A tyrosine set between a proline and an aspartate marks a loop near the start of our target, a DUF4326 domain-containing protein. Around it, aromatic and charged side chains lie close together.

The target sequence is: MGKVVNLYKEPYDVYIGRPGKGQTGYFGNPITVGKPCPLCNQTHNLSDTLICYERYLRNRIETDERFRLAVKSLQDKTLGCFCKPKPCHGDVLLTVAGELNDHS

The binder is a nanobody, and its starting sequence is: QVQLVESGGGLVQAGGSLRLSCAASGFTISGSNAYWYRQAPGKEREWVAAIIGAEGDIRYADSVKGRFTISRDNAKNTVYLQMNSLKPEDTAVYYCNVSIPLPGGFRENYWGQGTQVTVSA

Co-folded model of the target and the binder:
Amino acid sequence: MGKVVNLYKEPYDVYIGRPGKGQTGYFGNPITVGKPCPLCNQTHNLSDTLICYERYLRNRIETDERFRLAVKSLQDKTLGCFCKPKPCHGDVLLTVAGELNDHS
Amino acid sequence: QVQLVESGGGLVQAGGSLRLSCAASGFTISGSNAYWYRQAPGKEREWVAAIIGAEGDIRYADSVKGRFTISRDNAKNTVYLQMNSLKPEDTAVYYCNVSIPLPGGFRENYWGQGTQVTVSA
């Protein structure tokens, strides 16, 4: 079963944060708290960024087959981020990955 | 051949010090994440310390803060754990993990075999 961990405390299989620290940010959340959202142009708090992140993610998996397969491959993986124990986009990623594998 | 080998364990009296080494061969540790864990008999493995990325962001478990120091020497391709003011409850097998980034956000994890640390009262 997949999980999201704090990468300071646990080894992980996949980095899901933004670009930086030697990482490309392929699975990162492009929606920044306190800045206009690229999807809706509203400025979000943390929980609202995750709502828009899900919309972003679902659109990207429909329009980018390579990304869709990459997200599908995250099922049962340990995802590393900086934000746990706070809610984070990794939780959305695992939910969507599970859906993609249920409809295979 | 890819290998990660811990050394430096042993028997020490309470209050003493040891330095553990975790030497990598077959891959380069610069820019890696490195972790130390320990496992006492009959207990689950617990996280001790981490040094993250090329910037070297460091974190410690509360039980070892102020006593243990993690470091990474890229020139020697080795991660260290300096353990001072050792207590009997630090007795455990100590393991290192080195995590290397791969394309696409994936990582490859290497584990050592462990080194025994025994702290006598």

Residues are numbered sequentially along each chain, not by an antibody scheme. All structures here are modelled, and every effect on binding is a computed judgment of the interface, not a measurement. Each mutant is compared with the working design, the best so far. At first this is the starting nanobody, which has no reliable placement on the target.

The first mutant changes the binder's Asp57 to Val in CDR2 and Ser99 to Trp in CDR3. Neither original residue has a known partner. The pair ranks worse and is dropped. The pose stays uncertain, so contacts cannot explain the loss.

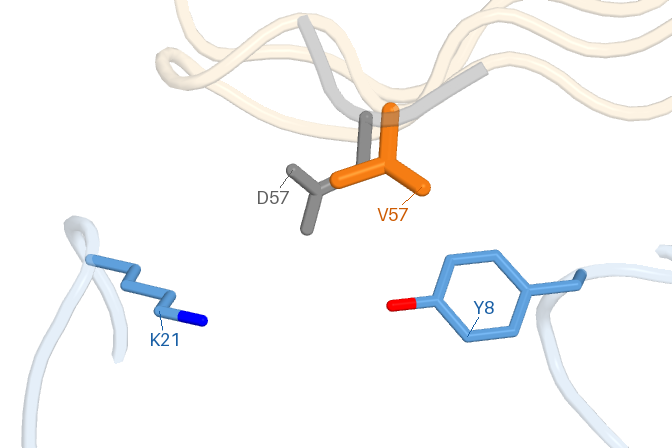
Asp57 to Val with target Tyr8 and Lys21; in the close-ups, the old side chain is gray, the new one orange and the target's residues blue. In every panel, a dashed line is a polar contact in that particular model; the description keeps to bonds found in a majority of the models.

Next comes Arg59 to Val in CDR2, replacing a long, positive side chain with no assignable contacts. Predicted affinity is about the same, and the binder remains unplaced. Arg59 stays.

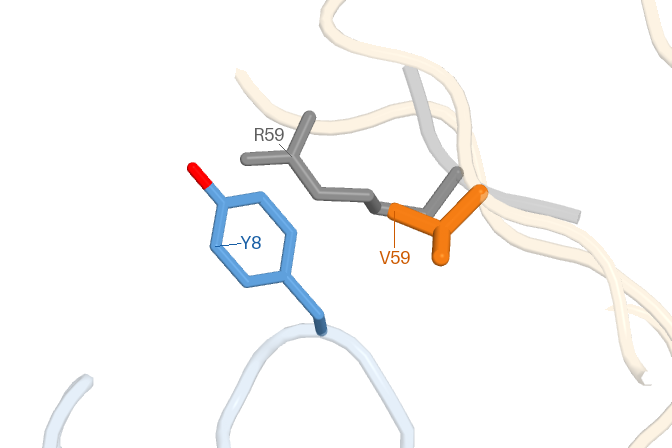
Arg59 to Val, shown with target Tyr8.

Phe106 to Leu removes a CDR3 ring whose partners are undefined but keeps the position hydrophobic. The calculation is indifferent. No dependable pose appears, and the phenylalanine is retained.

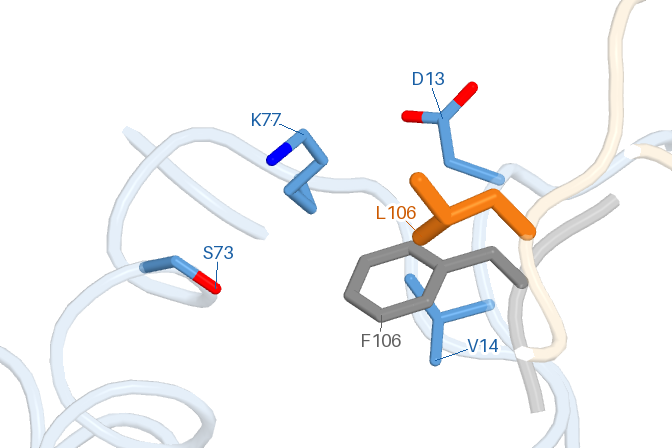
Phe106 to Leu with target Asp13, Val14, Ser73 and Lys77.

Asp57 to Tyr in CDR2 and Arg107 to Phe in CDR3 exchange charged residues, neither with established contacts, for aromatic ones. This mutant ranks about level with the working design. Its placement is unresolved, and neither change is kept.

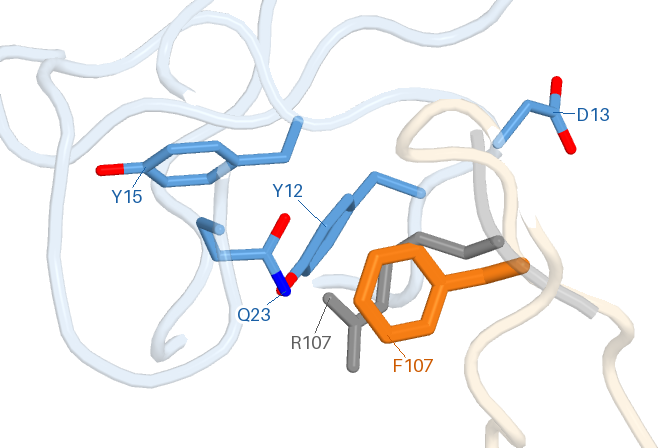
Arg107 to Phe with target Tyr12, Asp13, Tyr15 and Gln23.

Asn33 to Leu in CDR1 now accompanies Arg59 to Val, again at positions without known partners. The combination is predicted to bind worse and is discarded. Since Val59 alone is neutral, suspicion falls on Leu33 or the pairing, though there is no trustworthy interface to inspect.

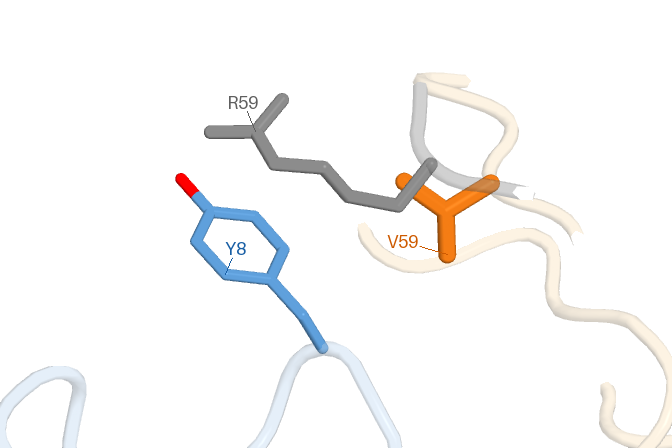
Arg59 to Val beside target Tyr8.

Pro101 to Ser lifts a backbone constraint in CDR3, where the proline has no defined contact. The ranking hardly moves. The model still cannot settle the binder, and Pro101 remains.

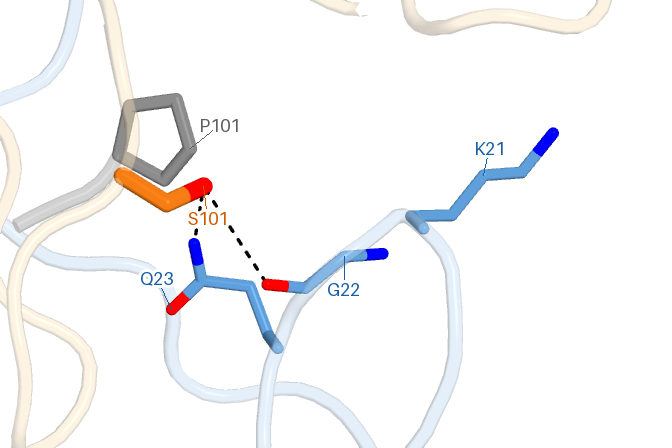
Pro101 to Ser with target Lys21, Gly22 and Gln23.

In CDR2, Ile52 to Leu reshapes a hydrophobic side chain and Glu55 to Tyr replaces an acid with a ring. What the originals touch is unknown. Together the changes are computed to be neutral, and with the pose still in doubt, neither carries forward.

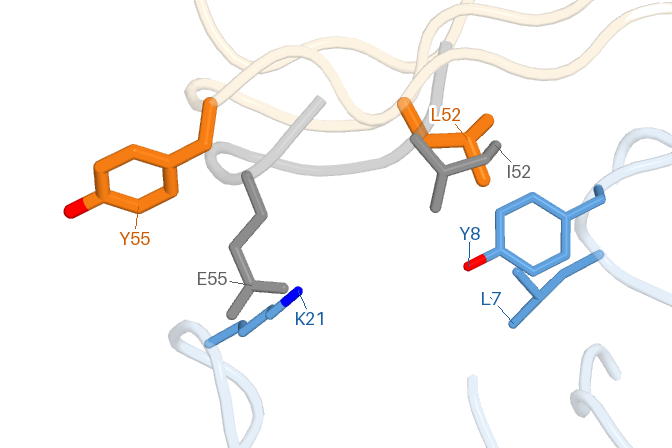
Ile52 to Leu and Glu55 to Tyr with target Leu7, Tyr8 and Lys21.

Tyr35 to Leu takes both ring and hydroxyl from a CDR1 residue with no identified partner. Predicted affinity is essentially unchanged, and the tyrosine stays. With both designs unplaced, the tie says little about this side chain.

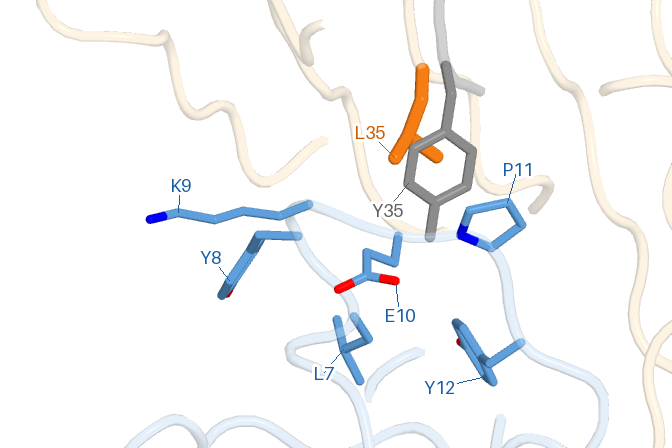
Tyr35 to Leu with the target stretch from Leu7 to Tyr12.

Ser99 to Arg puts a long, charged side chain in CDR3, in place of a small one with no assigned contacts. The calculation disfavors it, and it is dropped. The geometry is too uncertain to supply a reason.

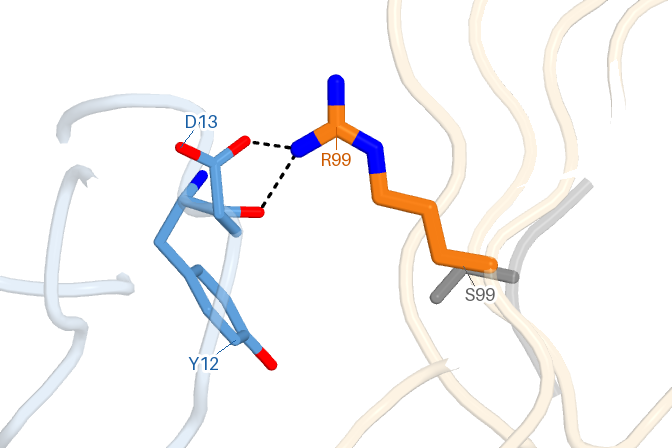
Ser99 to Arg with target Tyr12 and Asp13, the old binder laid onto the new pose.

Tyr35 to Ile in CDR1 is combined with Arg107 to Phe in CDR3; neither old residue can be matched to a partner. The mutant ranks worse and is set aside. It lacks a credible pose, and the changes cannot be judged separately.

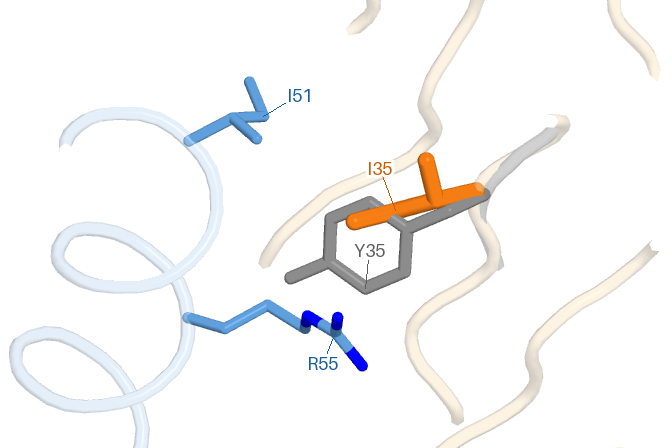
Tyr35 to Ile with target Ile51 and Arg55, the old binder laid onto the new pose.

Asp57 to Tyr is paired with Gly104 to Ala, which adds a methyl group in CDR3. Contacts for both originals are undetermined. The mutant is predicted to bind about as well as the working design, remains unplaced, and is not adopted.

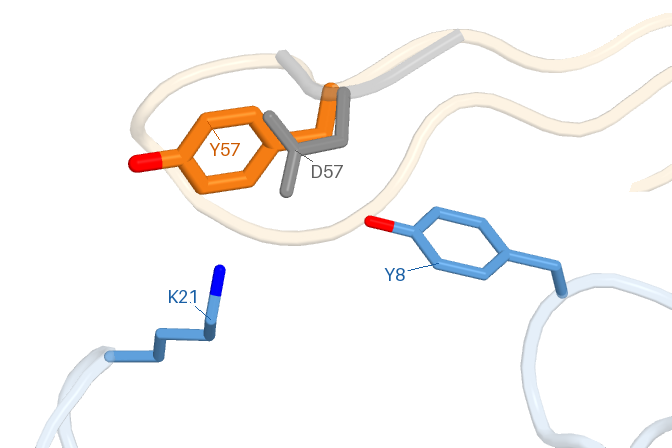
Asp57 to Tyr with target Tyr8 and Lys21.

Asp57 to Thr and Pro101 to Asn bring small polar side chains to CDR2 and CDR3, at positions without settled contacts. The computed effect is negligible. No clear interface emerges, so the working design is still the starting sequence.

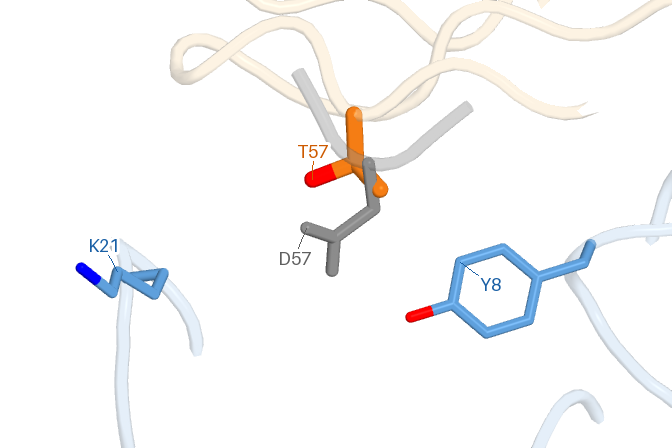
Asp57 to Thr with target Tyr8 and Lys21.

Arg107 to Tyr replaces a positive CDR3 residue, whose partners are unknown, with a hydroxyl-bearing ring. Predicted affinity is far higher, and this becomes the working design. The binder now has a defined pose. Tyr107 packs against the target's Tyr12 and Asp13, forms a backbone-to-backbone hydrogen bond with Asp13, and hydrogen bonds to Gln23.

Tyrosine probably suits this spot because it offers a flat packing surface and a polar tip together. The lack of a gain from Phe107 fits that reading, although phenylalanine appears only alongside other changes.

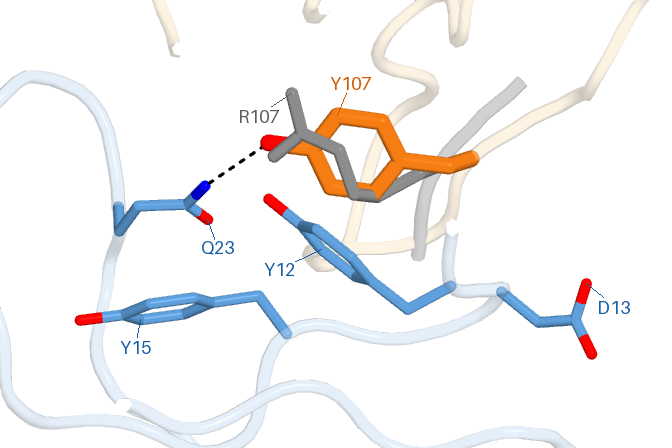
Arg107 to Tyr with target Tyr12, Asp13, Tyr15 and Gln23.

Gly105 to Arg alters a CDR3 residue whose backbone hydrogen bonds to the backbone of the target's Tyr15. The change is computed to be unfavorable and is not kept. Arg105 packs on the target's Tyr26, but the bond to Tyr15 is gone. Elsewhere, binder Glu55 gains a salt bridge with target Lys21, and binder Phe106 meets target Lys77. These additions apparently fail to repay the lost backbone pairing, which the long arginine may disturb.

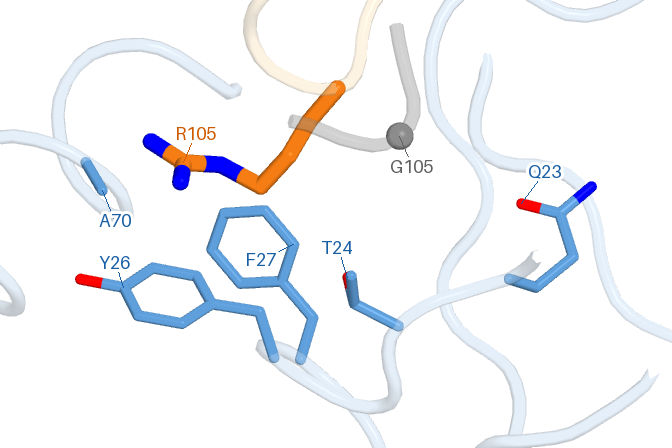
Gly105 to Arg with target Gln23, Thr24, Tyr26, Phe27 and Ala70.

Glu55 to Tyr in CDR2 comes with Gly104 to Leu in CDR3. The glutamate rests against the target's Lys21, while the glycine makes no lasting contact. The mutant ranks better, and both changes enter the working design. Tyr55 still lies against Lys21, Leu104 packs on target Tyr26, and binder Phe106 gains contacts with target Phe27 and Leu74. A larger hydrophobic contact area is a plausible cause, but neither change is tested alone, so the credit belongs to the pair.

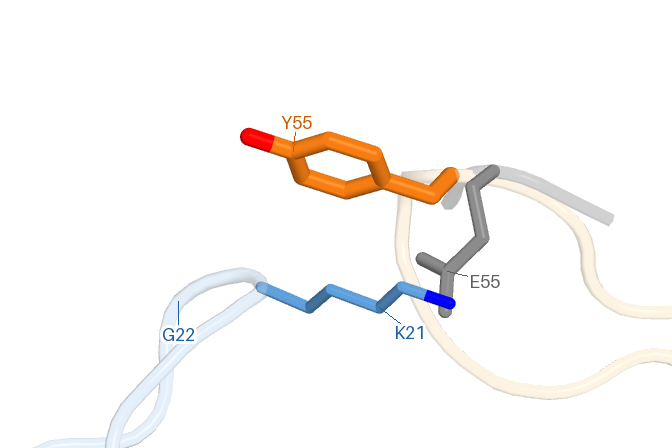
Glu55 to Tyr with target Lys21 and Gly22.

Tyr107 to Glu puts an acid in place of the CDR3 ring that lies on the target's Tyr12 and Asp13, pairs with the Asp13 backbone and hydrogen bonds to Gln23. This mutant is predicted to bind far worse, so Tyr107 stays. Glu107 keeps the backbone bond and touches the same neighbors, but the Gln23 bond disappears and the pose shifts. Glutamate likely packs less well than a ring, and its charge may be repelled by Asp13.

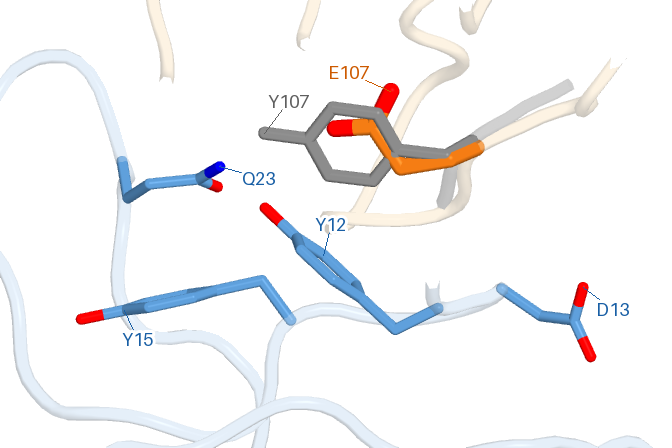
Tyr107 to Glu with target Tyr12, Asp13, Tyr15 and Gln23.

Tyr35 to Phe removes only a hydroxyl from CDR1. The tyrosine hydrogen bonds to the backbone of the target's Leu7 and Glu10 and packs on Leu7, Lys9, Glu10 and Pro11. Predicted affinity is lower, and the change is dropped. Phe35 still touches Lys9, Glu10 and Pro11 but loses the hydrogen bonds and the Leu7 contact. The hydroxyl seems to fasten the ring to the target loop, a role the earlier leucine mutant could not reveal without a stable pose.

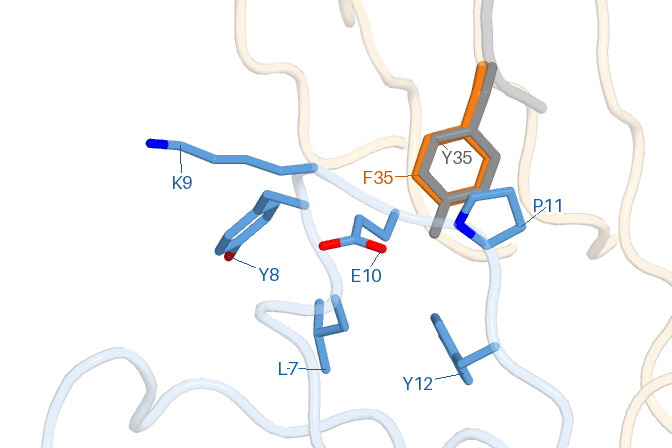
Tyr35 to Phe with the target stretch from Leu7 to Tyr12.

Ser99 to Gly and Gly105 to Asp both fall in CDR3. The serine only grazes the target's Pro11, and the glycine pairs with the backbone of target Tyr15. The calculation favors this mutant, and both changes are kept. Gly99 has no persistent contact. Asp105 preserves the Tyr15 backbone bond and packs on the target's Tyr15, Gln23 and Thr24. It also hydrogen bonds to the Thr24 side chain and the backbone of Thr24, Gly25 and Tyr26.

A short carboxylate is well suited to accepting bonds from backbone NH groups in a loop, which arginine cannot do. That may explain the gain, though a contribution from Gly99 cannot be excluded.

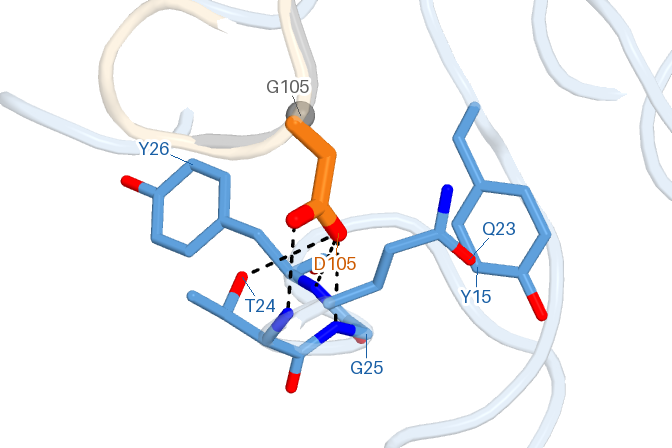
Gly105 to Asp with target Tyr15, Gln23, Thr24, Gly25 and Tyr26.

This last mutant is the best overall. It carries Tyr55, Gly99, Leu104, Asp105 and Tyr107, ranks far better than the start, and has a confidently predicted interface.

Its sequence is: QVQLVESGGGLVQAGGSLRLSCAASGFTISGSNAYWYRQAPGKEREWVAAIIGAYGDIRYADSVKGRFTISRDNAKNTVYLQMNSLKPEDTAVYYCNVGIPLPLDFYENYWGQGTQVTVSA

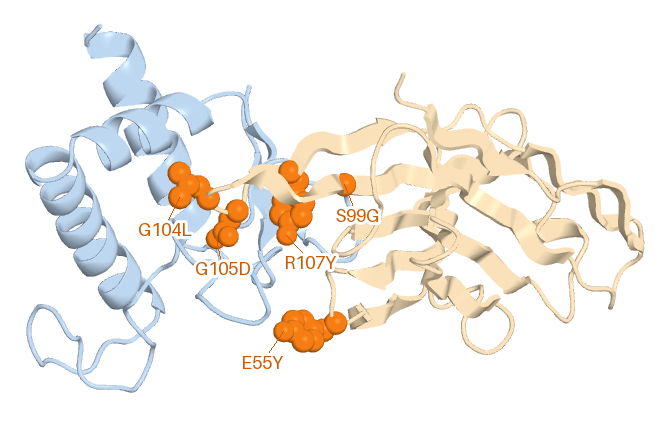
The whole final complex, with the target pale blue, the binder pale orange and the side chains that differ from the start as orange spheres.

For this target, the predictions favor a CDR3 that pairs its backbone with the target's Asp13 and Tyr15. The strongest evidence is for tyrosine at binder position 107, lying on target Tyr12 and Asp13 and bonding to Gln23. At 105, a short hydrogen bond acceptor, aspartate, appears to suit the target loop from Thr24 to Tyr26. Hydrophobic residues accompany them: Leu104 on target Tyr26, and Phe106 on target Val14, Phe27 and Leu74. The support for Asp105 and Leu104 comes from paired changes, with Gly99 and Tyr55 respectively.

The rest of the modelled interface largely grips the target from Leu7 to Tyr12. Here the calculation prefers tyrosine at binder position 35, with its hydroxyl bonded to the target backbone. The binder's Ile52, Asp57, Arg59 and framework Trp47 surround target Tyr8, while Tyr37, Asn97 and Trp111 meet target Pro11, and Asn33 and Asn109 hydrogen bond to target Tyr12. None of these supporting residues is changed in a well-placed complex.

The predictions argue against glutamate or the original arginine at 107, arginine at 105, and loss of the hydroxyl at 35. More tentatively, they disfavor a large side chain at 99, where the evidence comes from designs with uncertain poses.